A minibinder for the helical face of BcsD

The surface this binder covers is built mainly from helices, with aromatic and leucine side chains in the middle and charged residues around the rim. It belongs to BcsD, a cellulose biosynthesis protein from Alloalcanivorax. All structures here are computational predictions, and every outcome is a computed assessment of the interface rather than a measurement.

Target sequence: MDRDAISARSLAYHQEQQCDAQWRDFLSVLVAELGQLSGREESLEFFRHLGHRLAERLPLQEQDTLHGLEQAINAHWRRMDWGWCLFSAQQNMITILHGAWPELDKRPGCLWPLAMASLLEGVYERWLRGQGGGEVSVKMLSAVSGEPMEFCYGR

Starting binder, 72 residues: MKEEALKETYGLSDEEVEALYRVLEETHGDWAELFLDVFEDAPDGENPEFYKKAFKLIVRIMEYMFGKKEEE

Here is the predicted structure of the unmutated complex.
């Protein structure tokens, strides 16, 4: 048994966990500071833009069914520890429910729920447009602390 | 090549650019690359003064949270 290899394996695991936690802290600070630096609308649009770019780094294969798309997306969310999603088809739109999203700032009146919702709007919009959805937008319907977020994709 | 465009577009100092690329090299997450992508594409977007402020803020937070001790 090689003690050095065993120690390196354990060290790599701990370093990865610490880096992920620091980026969560980074996001929390960024949302708070950016909200102080500029107007709310400008900040939320920035997070929506960030969501578009995030989706490009989380590729999806083309899916033939809504259930397959949901499963592929949930594989990303599970890996990131960003919760889960549930898609429901309706006549002219898809409703998206997003539960267990990371609530990294719980202070009353903080920007975090809206910033997280704006980011998710961008992510879902980019993904769904990439599946052949055209120029249809995703809009947040609700972003309440402690509850799943809800979005619609449709006209 | 990308470094010079960032300095010209956003007014970043040599030290700020160096800090950004140090964080990119030293972290294992994709987040630093994600922010770089956002700012490389942003010049065609609305509100360039907002993006200048946002990028400088992001780099400063990166330095604070991920930077190594500087040698004197």

The binder's third helix lies along target W23, F46, L50 and R57, and its fourth runs from target E42 past L30 to F26. Each round makes one or more swaps in the incumbent, the best design so far.

If M to R at position 65 is introduced, the predicted verdict for binding is impairment. In the fourth helix, the methionine rests against target D25 and F26, whereas arginine only grazes D25 and V29 and forms no salt bridge. Contact with the F26 ring seems to be worth more than a positive charge near the aspartate. The starting design stays.

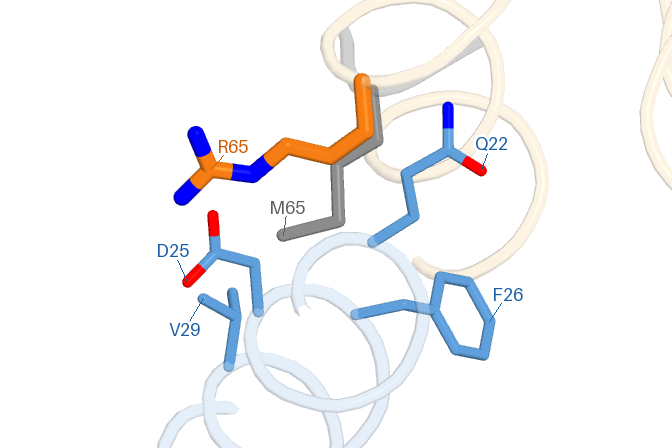
M to R at position 65 beside target Q22, D25, F26 and V29, with the old side chain gray, the new one orange and target residues blue. These views use one predicted model apiece and draw its polar contacts as dashes; the description keeps to bonds found in a majority of the models.

Round two combines T to V at position 27, N to G at 47 and F to L at 50, and the prediction, in brief, is far worse. In the incumbent, binder T27 brushes target W23, binder N47 hydrogen-bonds to target E42, and binder F50 lies against target L34, S38, E42, S43 and F46. The variant cannot be placed reliably, so its contacts are unknown. Losing both the hydrogen bond and the ring is a plausible cause, and the swaps are dropped.

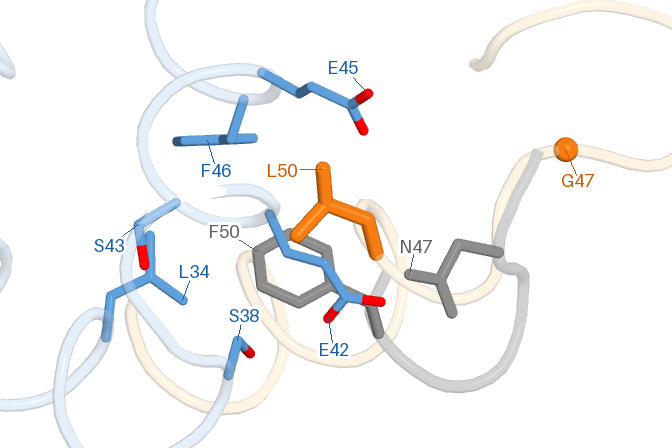
F to L at 50 and N to G at 47, with target L34, S38, E42, S43 and F46.

V to L at position 38, applied to this binder, yields a tighter predicted complex. This third-helix valine touches target F46, H49, L50 and R53, while leucine concentrates on the nonpolar pair, F46 and L50. Elsewhere, binder L24, D30 and W31 reach target W23, M80 and W112 respectively, though a few other contacts lapse. The longer side chain may seat the helix better. This becomes the incumbent.

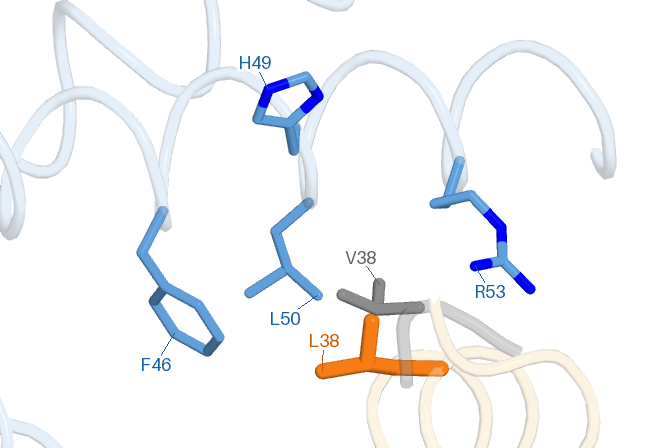
V to L at 38, with target F46, H49, L50 and R53.

The variant with F to L at position 35, G to L at 45 and M to Y at 65 is predicted to be a far weaker binder. Binder F35 spans target W23, F26, L27, L30 and L50, but leucine keeps only F26. The new loop leucine at 45 finds target H49, and the tyrosine retains methionine's packing while a backbone hydrogen bond to target Q22 disappears. Thinner packing at 35 may contribute, and nothing is kept.

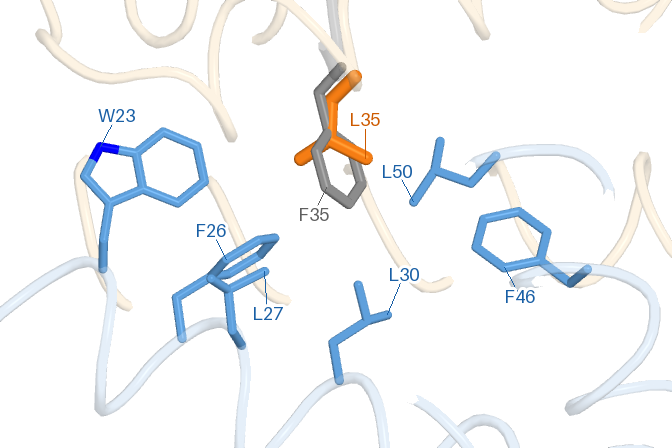
F to L at 35, with target W23, F26, L27, L30, F46 and L50.

Round five takes T to L at position 27, I to F at 58 and F to M at 66, and predicted binding worsens. Binder I58 sits against target F26, L30 and F46, yet the bulkier ring meets only F26. Methionine gives up the hold that binder F66 has on target Q22, W23 and F26, and leucine at 27 has no lasting partner. The fourth helix appears to fit less well, and the incumbent stands.

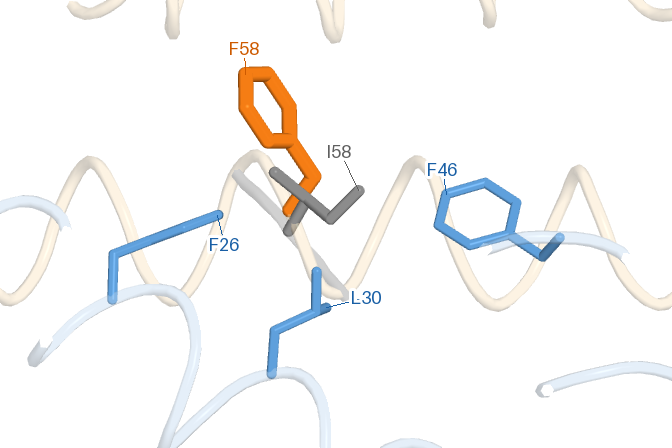
I to F at 58, with target F26, L30 and F46.

If T to E at position 27, F to L at 35 and M to F at 65 go in together, the expected verdict is severe impairment. The glutamate loses threonine's light touch on target W23, and the leucine reaches only target L50. Phenylalanine at 65 covers target D25, F26 and V29 as methionine does, without the backbone bond to Q22. The blame cannot be divided among the three, and all are discarded.

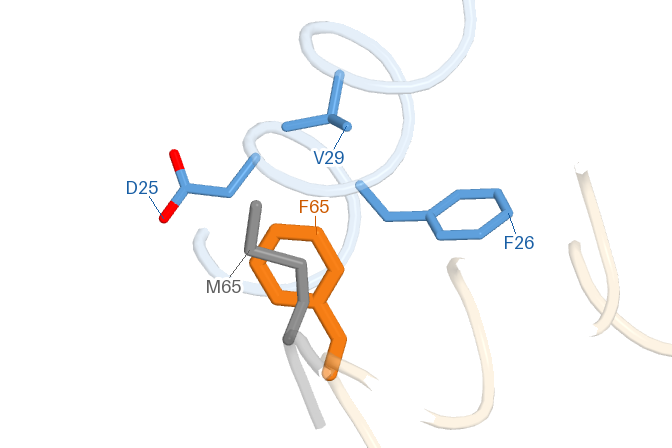
M to F at 65, with target D25, F26 and V29.

For K to R at position 53 with I to L at 61, the word for the prediction is neutral. Arginine keeps lysine's contact with target L37 and adds a hydrogen bond to S38 and a salt bridge to E42. Leucine still meets target F26, V29 and L30 but not E33, and binder I58 comes off target F26. Either gains and losses cancel or exposed polar bonds add little. The incumbent is unchanged.

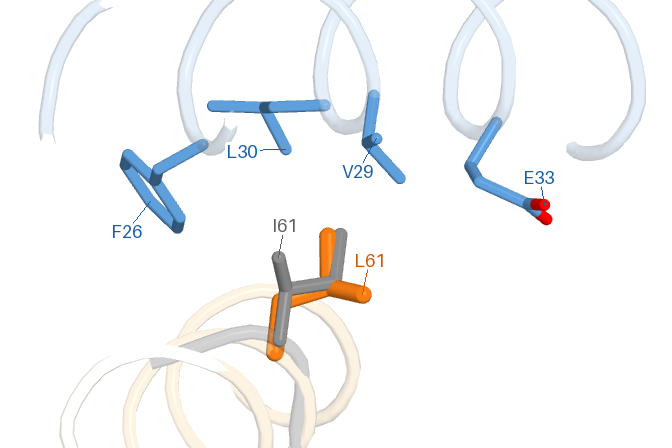
I to L at 61, with target F26, V29, L30 and E33.

F to L at position 35, applied alone, yields a looser modelled complex. Leucine holds target W23, F26 and L50 but lets go of L27 and L30, and binder D37 loses a backbone hydrogen bond to target R53. In this setting the smaller side chain seems to underfill the space, so phenylalanine stays.

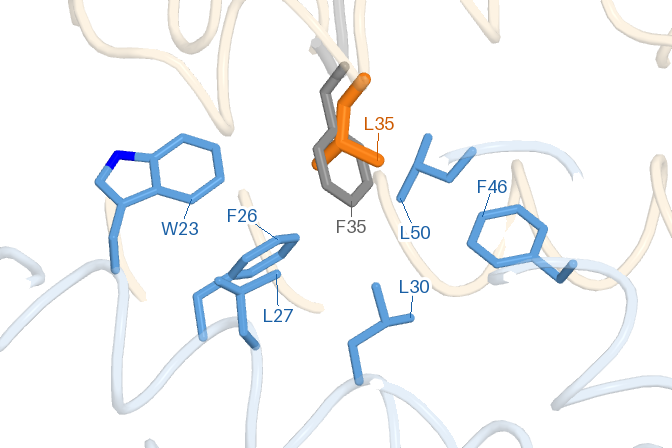
F to L at 35, with target W23, F26, L27, L30, F46 and L50.

With A to M at position 32, E to K at 46 and L to V at 57, the design is a weaker binder in prediction. Methionine loses alanine's contact with target W23, perhaps because that spot has little room. The lysine gains a salt bridge to target E45, and valine keeps leucine's partners, target E33 and L34. The new charge pair does not rescue the set, which is dropped.

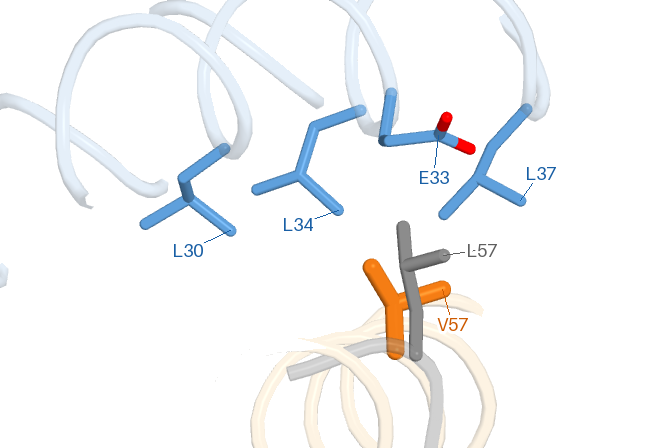
L to V at 57, with target L30, E33, L34 and L37.

Round ten pairs L to I at position 6 with T to E at 27, and computed binding worsens. Position 6, in the first helix, is off the interface either way, and the glutamate again misses target W23. Binder L24, D30 and W31 lose target W23, M80 and W112 respectively, while the fourth helix gains contacts. The effect looks indirect, and the incumbent remains.

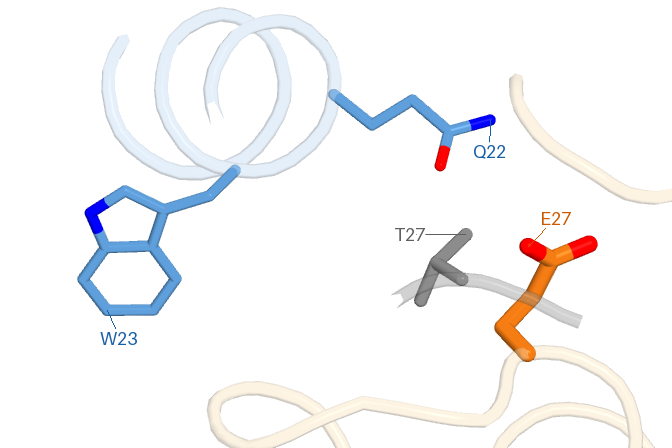
T to E at 27, with target Q22 and W23.

If T to L at position 27 and W to I at 31 are introduced, the predicted verdict is heavy impairment. Binder W31 nestles among target W23, L27, W82, W112, M116 and L119, and isoleucine reaches only W23. The leucine trades a faint contact with target W23 for one with Q22. Emptying that hydrophobic pocket is the likeliest cause, though it is not tested alone. Both swaps are dropped.

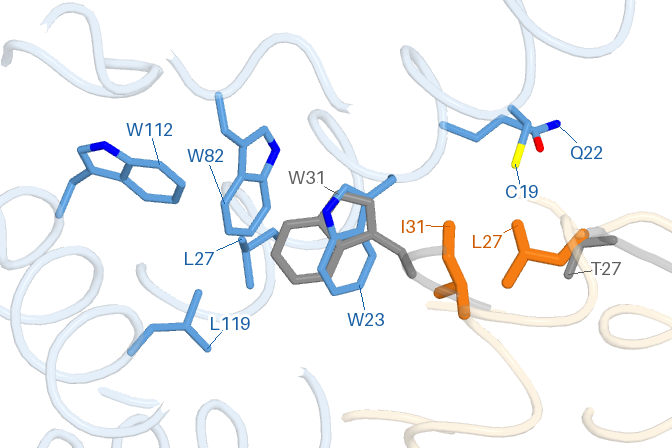
W to I at 31 and T to L at 27, with target W23, L27, W82, W112 and L119.

G to S at position 29, D to I at 30 and F to L at 35 sum up, in prediction, as better. The loop serine brushes target W23, where glycine has no steady partner. At the start of the third helix, isoleucine meets target L54 instead of aspartate's M80, a nonpolar match. Leucine at 35 now touches target W23, F26, F46 and L50, although binder D37 loses its salt bridge to target R53. Since this leucine alone is a predicted loss, its companions probably either outweigh it or change its fit. All three enter the incumbent.

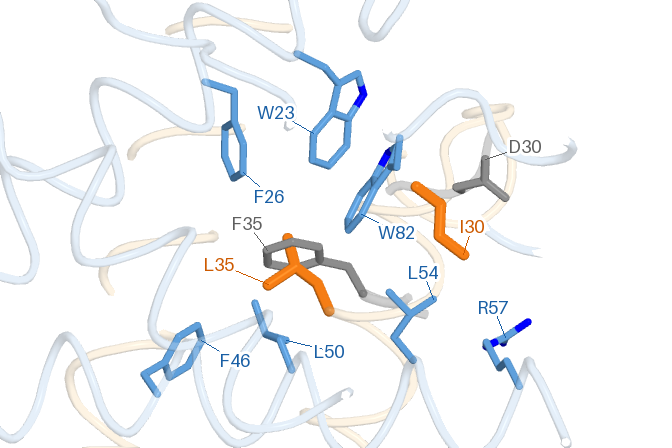
F to L at 35 and D to I at 30, with target W23, F26, F46, L50 and L54.

I to Y at position 30 with F to V at 66 yields a much looser predicted complex. Tyrosine keeps target L54 and adds R57, but valine makes none of the ring's contacts with target Q22, W23 and F26. Binder W31 also slips from target L104 and W112. Losing the ring at 66 may be costly, or the tyrosine may disturb its neighbour. Neither is kept.

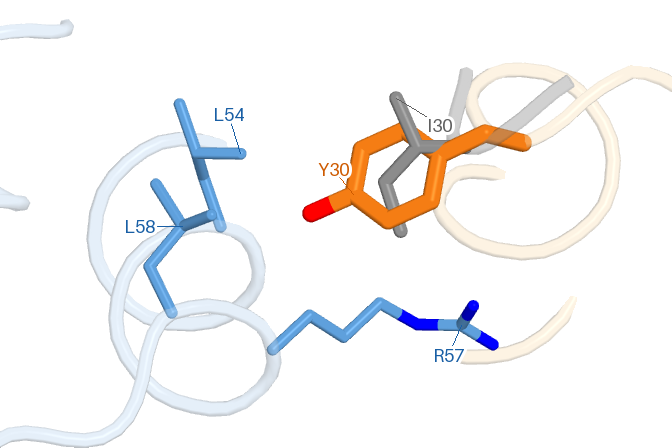
I to Y at 30, with target L54, R57 and L58 and the old binder laid onto the new pose.

As a variant of the incumbent, T to S at position 27 with E to Y at 46 is a stronger predicted binder. Serine rests on target W23 as threonine does. The loop glutamate hydrogen-bonds to target H49 but lies close to the like charge of target E45. Tyrosine only skims H49, while binder Y51 gains a hydrogen bond to it. Relief of repulsion may help, though lysine also removes the negative charge in round nine, where the set fares worse. Both swaps carry forward.

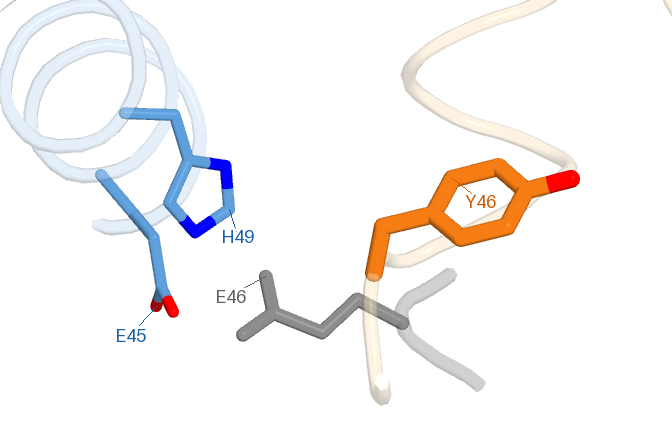
E to Y at 46, with target E45 and H49.

Round fifteen makes I to L at position 61 by itself, and predicted binding holds. Both isomers lie against target F26, V29 and L30, so this patch appears indifferent to where the chain branches. The incumbent keeps isoleucine.

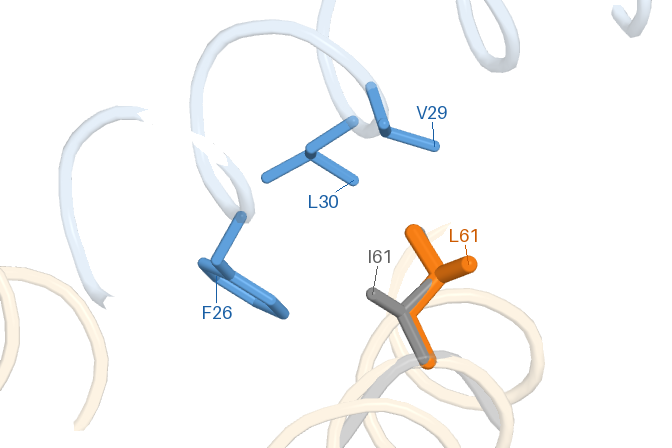
I to L at 61, with target F26, V29 and L30.

If Y to I at position 64 is introduced, the computed verdict is essentially no change. Neither side chain at this fourth-helix position has a steady target partner, which probably explains the indifference. Tyrosine stays.

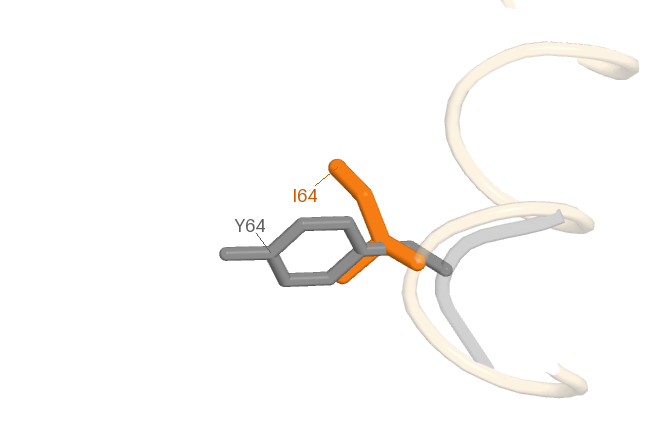
Y to I at 64, with no target residue close enough to be drawn.

The best design overall comes from round fourteen and carries S27, S29, I30, L35, L38 and Y46. Its interface is modelled with confidence, and it is predicted to bind far better than the start.

Final binder: MKEEALKETYGLSDEEVEALYRVLEESHSIWAELLLDLFEDAPDGYNPEFYKKAFKLIVRIMEYMFGKKEEE

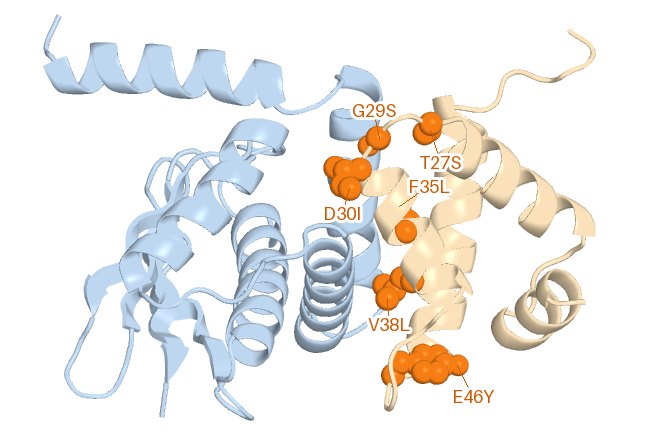
The whole final complex, target pale blue and binder pale orange, with side chains that differ from the start as orange spheres.

The predictions favor a continuous nonpolar face on the binder's third and fourth helices. They favor tryptophan at 31 for the pocket beside target W82, leucine at 38 on target F46 and L50, and phenylalanines at 50 and 66, near target F46 and W23 respectively. The evidence for those rings comes from combined swaps. Around target F26, the preferred binder residues are isoleucine at 58, isoleucine or leucine at 61 and methionine at 65. Position 35 needs a hydrophobe chosen with its neighbours: leucine comes out ahead only alongside S29 and I30.

At the rim, the favored design has small side chains at 27, 29 and 32 against target W23, an uncharged residue at 46, and acidic residues at 33, 37 and 41 facing target R53 and R57. The predictions argue against shrinking the rings at 31, 50 and 66, placing arginine at 65, or counting on an extra salt bridge to repay lost packing.